Q: The target is acylphosphatase from Corynebacterium glutamicum: MEKVRLTAFVHGHVQGVGFRWWTTSQARELKLAGSASNLSDGRVCVVAEGPQTQCEELLRRLKENPSSYRRPGHVDTVIEQWGEPRDVEGFVER

The starting antibody Fv is: VH: EVQLVQSGAEVKKPGSSVKVSCKASGYTFGFSFISWVRQAPGQGLEWMGEIFPPLGVAYYAQKFQGRVTITADESTSTAYMELSSLRSEDTAVYYCARVGDDDRPGTYWGQGTLVTVSS VL: NFMLTQPHSVSESPGKTVTISCTRSSGSIGSSDVQWYQQRPGSAPTTVIYRDSDRSSGVPDRFSGSIDSSSNSASLTISGLKTEDEADYYCQSLDSMTPYGVFGGGTKLTVL

This is the structural model for those sequences.
């Protein structure tokens, strides 16, 4: 199975509001591995690995406004990059 | 302890290029951005760009687009900034900085690298 | 993108309180976190405040950061001023629409 790696930098009111927990729940539902991490400048870095269609769906959920998945906080912009998998396991909140 | 150690001062002629290195230690190099910021004599801080090392893709301030290249080498935990077509107004101290995370919060700065551009 | 405007200089006597402002020209100050850096002469900057109000390790609690939505500004407040606080102070924020860091112009703090 061909895997891809999504890295998404999420700007907005996304720290201290349950956003990383929500992202973890979405990624696990989509069977994606990776992590969600807070950065000191207010961004959240989301890494997801798995099938391209599932990574694209996670990205769609991160970007949509208003959220149809009860996403907490407020997302202003998501800047994404695609790359090669590093074969991580599980999805963790960092 | 996070440390960023930069390469030494450089004297360059107009029209040449300079490449400044920034070696990180004390934390996982690939978990946050490395930014480059310069400061001309007597002036403020000016953001040049940043890179997220695992992706190898850099983002640049529009002023420097086309003249600056930011790269990273995860195997040596080192980021690089190369500025080409140097002019006298590029004389500045160049800093690298690491955006922190919940494990290592705040921003961590290198010691700075003076680049002097003169005839 | 936007600009962050700081006063060029501020001064105050030892033991007193000073506030350095950082006003955002467009968009909301609250849309991105604000960092504050201290730079003593001849030295690299160091972080004092991140995420609007969190102090970096080793920074005394007399340093505080705050946000004022009504004036669209951030503030660094230093109480109990000491002569060692004399430095340049910079605010910084990210542009939420582009991956672009924005620095304020800097404020020279003099302790008289």
């Amino acid at each position: 199975m061909e895997k891809v790696r999504l890295t998404a930098f999420v700007h907005g009111h996304v720290q201290g509001v349950g956003f990383r927990w929500w992202t973890t729940s979405q990624a696990r539902e989509l069977k994606l591995a990776g992590s969600a991490s807070n950065l000191s400048d207010g961004r959240v870095c989301v890494v997801a690995e798995g099938p391209q269609t599932q990574c694209e769906e996670l990205l769609r959920r991160l970007k949509e406004n208003p959220s149809s998945y009860r996403r907490p906080g407020h997302v202003d912009t998501v800047i994404e990059q695609w790359g090669e998998p590093r074969d991580v396991e599980g999805f963790v909140e960092r | 302890e996070v440390q960023l150690v930069q390469s030494g001062a450089e004297v360059k002629k107009p029209g040449s290029s300079v490449k400044v290195s920034c070696k990180a230690s004390g934390y996982t190099f690939g978990f946050s951005f490395i930014s480059w910021v310069r400061q001309a004599p007597g002036q403020g801080l000016e953001w040049m760009g940043e890179i997220f090392p695992p992706l190898g893709v850099a983002y640049y301030a529009q002023k420097f687009q086309g003249r600056v290249t930011i790269t990273a080498d995860e195997s040596t935990s080192t980021a690089y900034m190369e500025l080409s077509s140097l002019r006298s107004e590029d004389t500045a101290v160049y800093y690298c900085a690491r955006v922190g995370d919940d494990d290592r919060p705040g921003t961590y700065w290198g010691q700075g690298t003076l680049v002097t551009v003169s005839s | 993108n936007f600009m962050l405007t700081q006063p060029h200089s501020v001064s105050e006597s030892p033991g007193k309180t000073v506030t350095i402002s950082c006003t955002r020209s467009s968009g909301s100050i609250g849309s991105s976190d604000v960092q504050w850096y201290q730079q003593r002469p001849g030295s690299a900057p160091t972080t004092v405040i991140y995420r609007d109000s969190d102090r970096s390790s080793g920074v005394p609690d007399r340093f505080s950061g705050s946000i004022d939505s009504s004036s669209n500004s951030a503030s660094l407040t230093i109480s109990g001023l000491k002569t060692e606080d004399e430095a340049d102070y910079y605010c910084q924020s990210l542009d939420s629409m582009t991956p672009y860091g924005v620095f304020g112009g800097g404020t020279k703090l003099t302790v008289l």

Where do they meet?

A: Mainly on the target's strands, around F9, R43, I79 and Q81, and on its loop carrying S40 and D41. Antibody residues take H: or L: for the heavy or light chain, each numbered sequentially; unprefixed residues are the target's. All structures and outcomes here are computed, not measured.

Q: How does H:F33->Q with H:P105->Y fare against the start, our first reference?

A: It is predicted to fare worse. In CDR-H1, H:F33 rests against F9, L39 and R43, while H:P105 in CDR-H3 only grazes S40. Losing the phenyl ring may be the cost, but the variant cannot be placed reliably, and neither substitution is isolated.

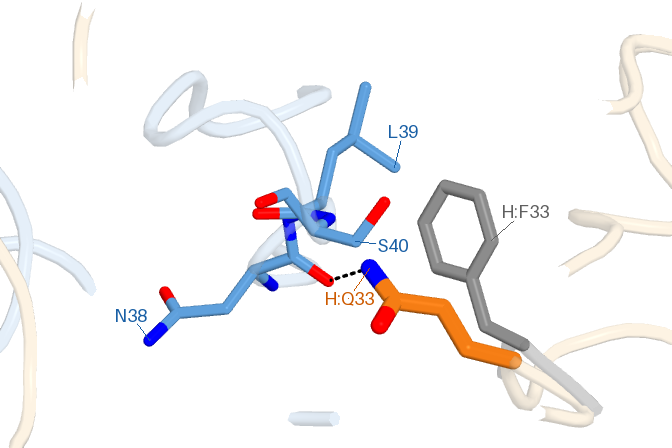
H:F33->Q near N38, L39 and S40, with the old binder overlaid on the new pose, the old side chain gray, the new orange and target residues blue. These views use one predicted model apiece and draw its polar contacts as dashes; the text counts only contacts that most of the models share.

Q: Does H:L55->Y with L:R51->S leave binding unchanged?

A: No, predicted binding goes down. H:L55 in CDR-H2 lies against T7, F9 and Q81; L:R51 in CDR-L2 hydrogen-bonds to Q15 and touches S40. Tyrosine may be too bulky or serine too short, though no dependable structure emerges.

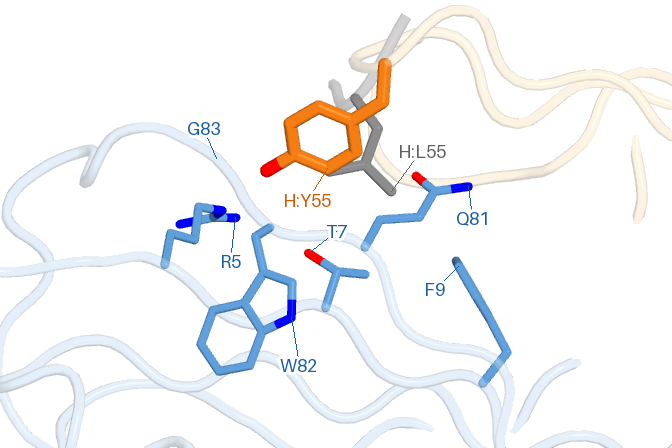
H:L55->Y among R5, T7, F9 and Q81.

Q: Does H:Y59->W with L:R51->Y bind less or more avidly?

A: More avidly in the prediction, making it the reference. H:W59 in CDR-H2 trades an I79 contact and a Q81 hydrogen bond for packing against F9 and Q81. L:Y51 leans on Q15 without arginine's hydrogen bond. The broader tryptophan plausibly suits aromatic F9, but either substitution could be responsible.

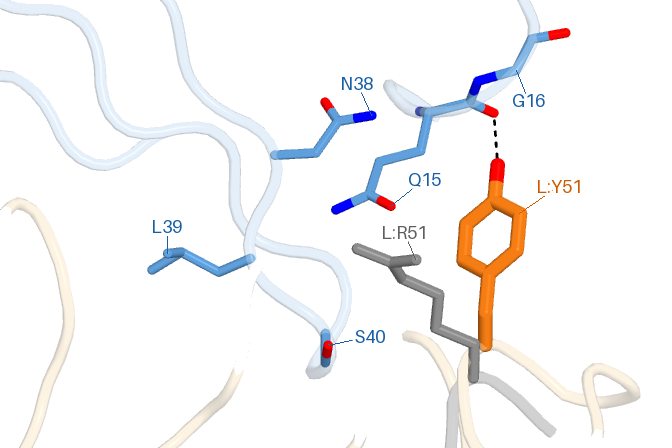
L:R51->Y beside Q15, L39 and S40.

Q: Does H:V99->T weaken the interaction?

A: No, the modelled interaction is essentially unaffected, and valine stays. This CDR-H3 position keeps its D41 contact and adds L39, suggesting that the similarly shaped threonine fills the same space.

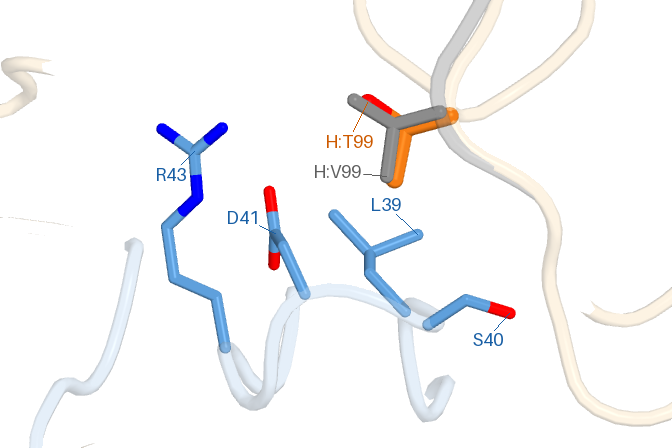
H:V99->T near L39, S40, D41 and R43.

Q: Would H:P54->D tighten or loosen the grip?

A: It is expected to tighten it, and this becomes the reference. In CDR-H2, the backbone hydrogen bond to R86 survives, while aspartate adds salt bridges to R5 and R86. Pairing with two positive charges apparently outweighs a lost contact between H:F52 and C45.

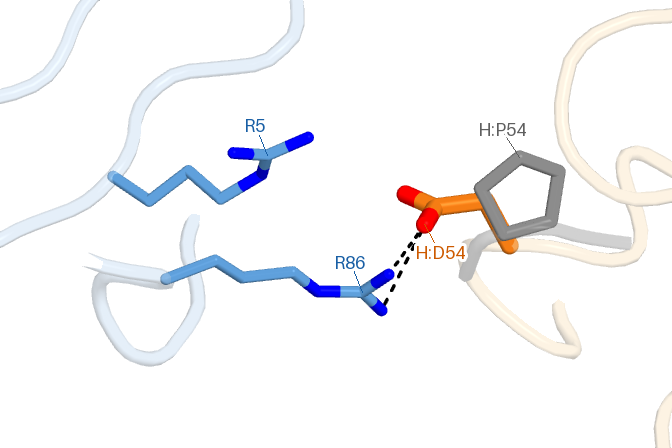
H:P54->D with R5 and R86.

Q: How does L:Y50->S with L:M97->R compare with the reference?

A: It is predicted to fare far worse. Before and after, framework position L:50 only brushes S40, and L:97 in CDR-L3 only brushes T77, so local contacts explain little. Elsewhere some contacts form, but H:D54 loses its R5 bridge and H:D102 loses N38, which may contribute.

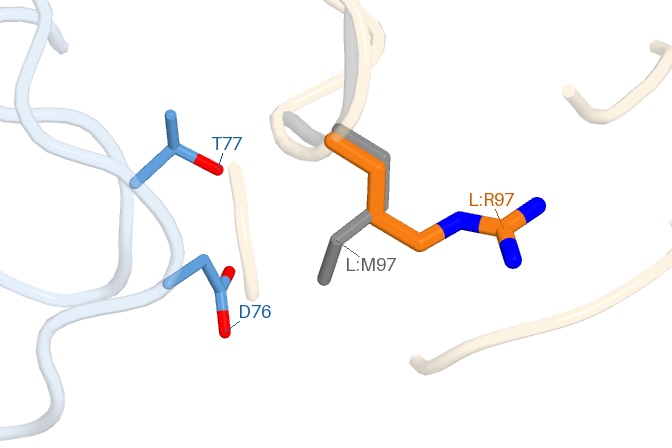
L:M97->R near D76 and T77.

Q: Is binding unchanged by H:P105->N with L:D33->N?

A: No, computed binding falls. H:N105 skims S40 as proline does. In CDR-L1, L:N33 keeps G42 and adds a D41 contact and a Q15 hydrogen bond. Other light-chain bonds appear, but the heavy chain loses bonds to R5, R86 and N38, perhaps a poor exchange.

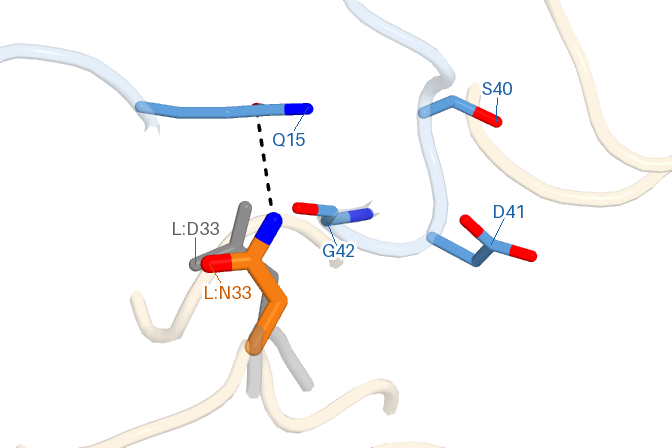
L:D33->N beside Q15, S40, D41 and G42.

Q: Is H:V57->L with L:M97->S a less or more avid binder?

A: Less avid, by prediction. H:57 in CDR-H2 still meets Q81, and L:97 still hardly reaches T77. The cause may be indirect: despite new light-chain bonds, H:W59 leaves Q81, and H:D54 loses its R5 bridge and its backbone bond to R86.

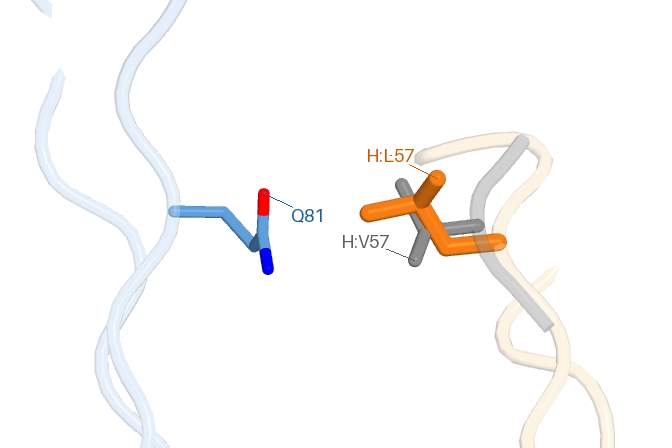
H:V57->L next to Q81.

Q: Does L:Y51->N weaken the interaction?

A: No, it is predicted to be much the same, so the reference stands. Tyrosine's packing against Q15, L39 and S40 gives way to a Q15 hydrogen bond. A polar bond may compensate for the lost ring surface.

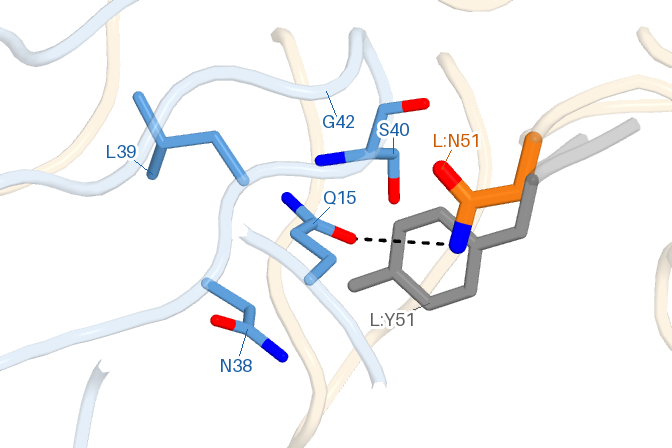
L:Y51->N near Q15, L39 and S40.

Q: Would L:Y51->R with L:P99->Q tighten or loosen the grip?

A: The modelled grip tightens greatly, giving a new reference. The restored L:R51 hydrogen-bonds to Q15 and touches S40. In CDR-L3, where proline meets only I79, L:Q99 fits against F9, H11 and I79 and hydrogen-bonds to H11 and R43. Glutamine's reach and amide tip seem suited to this partly polar patch, although its share cannot be separated from arginine's.

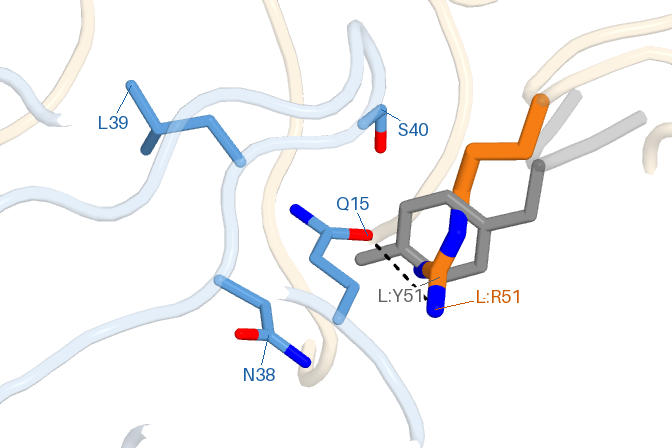
L:Y51->R with Q15, N38, L39 and S40.

Q: How does H:D54->Y with L:Q35->R fare?

A: Far worse in the prediction, with no trustworthy placement on the target. Tyrosine removes the charge that pairs with R5 and R86. Arginine may crowd the spot where L:Q35 of CDR-L1 meets D41, despite the attractive charge.

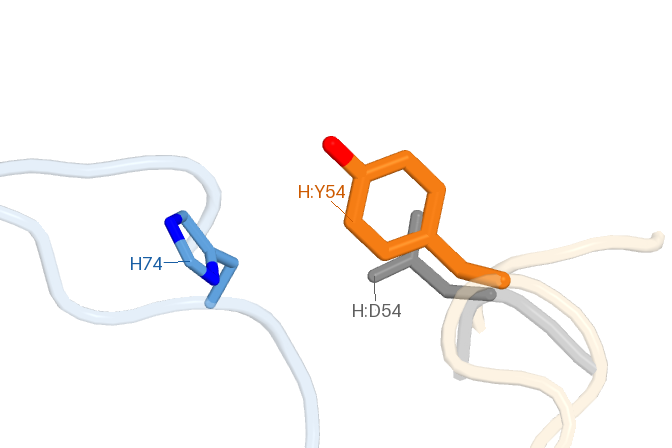
H:D54->Y near the target's H74, with the old binder overlaid on the new pose.

Q: Does L:S31->K with L:S96->Y leave binding unchanged?

A: Yes, computed binding is about level, and neither is kept. L:K31 in CDR-L1 turns a faint D76 contact into a salt bridge, and L:Y96 in CDR-L3 extends from H11 to D76 and T77. However, H:V57 loses Q81 and H:W59 loses I79, possibly cancelling the gains.

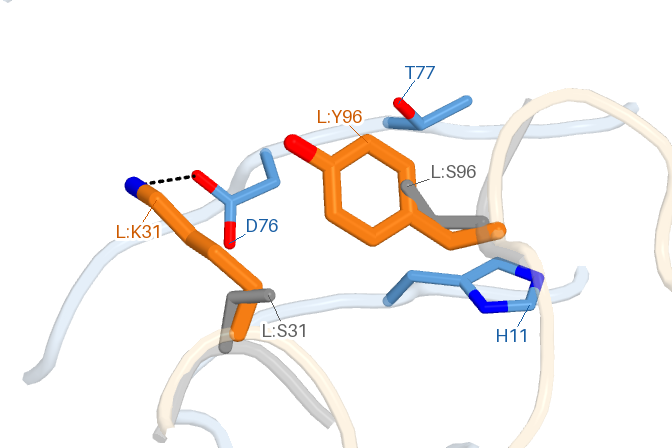
L:S96->Y and L:S31->K beside H11, D76 and T77.

Q: Does H:D54->A with H:G106->V bind less or more avidly?

A: Less avidly, as modelled. Alanine keeps the backbone bond to R86 but forms neither salt bridge. In CDR-H3, H:V106 loses glycine's backbone bond to S40, although H:D101 and H:P105 now bond there. Either loss could matter.

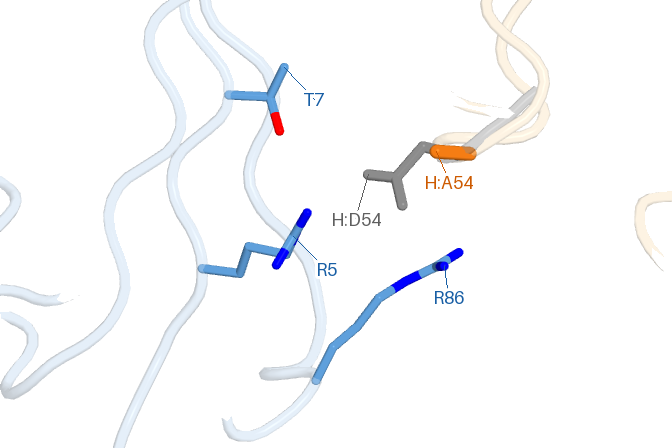
H:D54->A near R5, T7 and R86.

Q: Does H:D54->Q alone weaken the interaction?

A: No, the predicted interaction is essentially unaffected; aspartate stays. Glutamine gives up the salt bridges but hydrogen-bonds to R5, lies against R86 and retains the backbone bond. Engaging both arginines therefore seems sufficient, even without a negative charge.

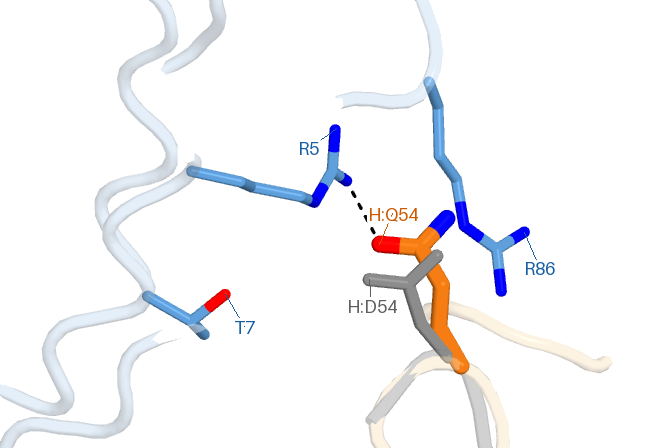
H:D54->Q near R5, T7 and R86.

Q: Would H:L55->T with H:W59->Y tighten or loosen the grip?

A: It is expected to loosen it slightly. Threonine keeps T7 but loses F9 and Q81. Tyrosine touches I79 and hydrogen-bonds to Q81, yet also leaves F9. Thinner hydrophobic cover over F9 is a plausible cause.

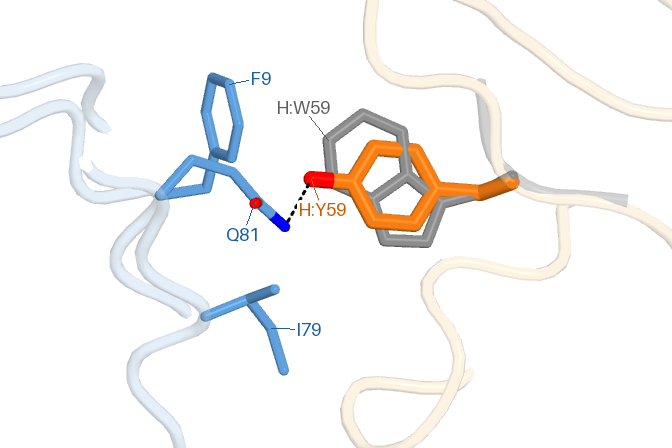
H:W59->Y with F9, I79 and Q81.

Q: How does H:F33->E with H:E50->I fare?

A: It is predicted to fare far worse, and the antibody sits differently. H:F33's packing against F9, L39 and R43 disappears, as does the salt bridge from H:E50 in CDR-H2 to R43. Neither replacement makes a stable contact, suggesting that the acid and the hydrophobic group cannot simply swap places.

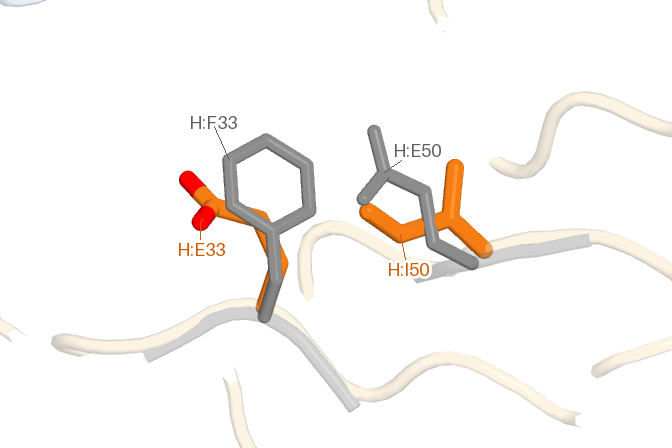
H:F33->E and H:E50->I, with the old binder overlaid on the new pose and no target residue near enough to draw.

Q: Does H:D54->S with L:Q99->M leave binding unchanged?

A: No, modelled binding drops. Serine retains only the backbone bond to R86. Methionine still covers F9 and I79 but loses H11 and the R43 hydrogen bond. Both shed polar interactions, so both may contribute.

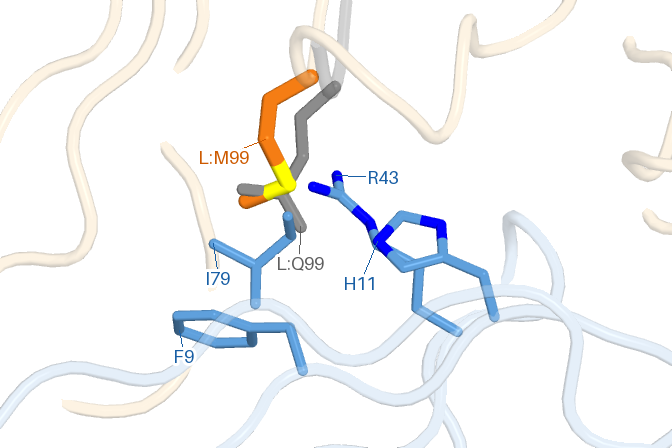
L:Q99->M among F9, H11, R43 and I79.

Q: Which design is best overall?

A: The one carrying H:P54->D, H:Y59->W and L:P99->Q, with L:R51 restored. It is predicted to bind far better than the start, with a confidently modelled interface: VH: EVQLVQSGAEVKKPGSSVKVSCKASGYTFGFSFISWVRQAPGQGLEWMGEIFPDLGVAWYAQKFQGRVTITADESTSTAYMELSSLRSEDTAVYYCARVGDDDRPGTYWGQGTLVTVSS VL: NFMLTQPHSVSESPGKTVTISCTRSSGSIGSSDVQWYQQRPGSAPTTVIYRDSDRSSGVPDRFSGSIDSSSNSASLTISGLKTEDEADYYCQSLDSMTQYGVFGGGTKLTVL

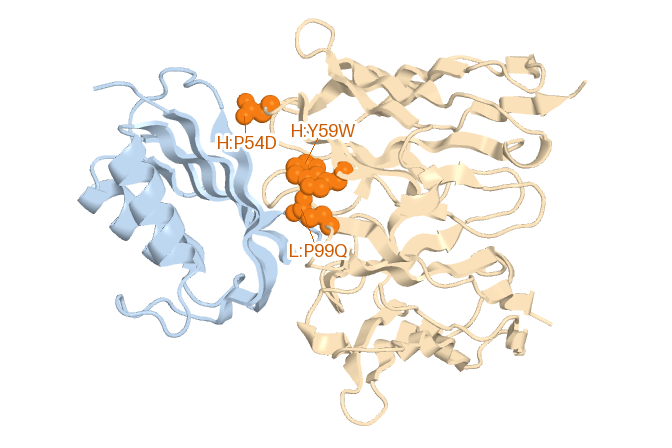
The whole final complex, with the target pale blue, the binder pale orange and side chains differing from the start as orange spheres.

Q: What does this target want from a binder?

A: The predictions favor aromatic and aliphatic cover around F9, from H:F33, H:F52, H:L55 and H:W59, bordered by polar partners: an acid at H:50 for R43, glutamine at L:99 for H11 and R43, and aspartate or glutamine at H:54 for R5 and R86. CDR-H3 holds S40 through glycine backbones, while L:51 reaches Q15 with several kinds of side chain, arginine in the best design.

They disfavor stripping the F9 cover, disrupting the H:F33 and H:E50 pair, or putting alanine, serine or tyrosine at H:54, though these warnings come from paired substitutions. Even marginal positions such as L:50 and L:97 deserve care, and extra light-chain contacts seem to offer little when heavy-chain contacts slip in exchange.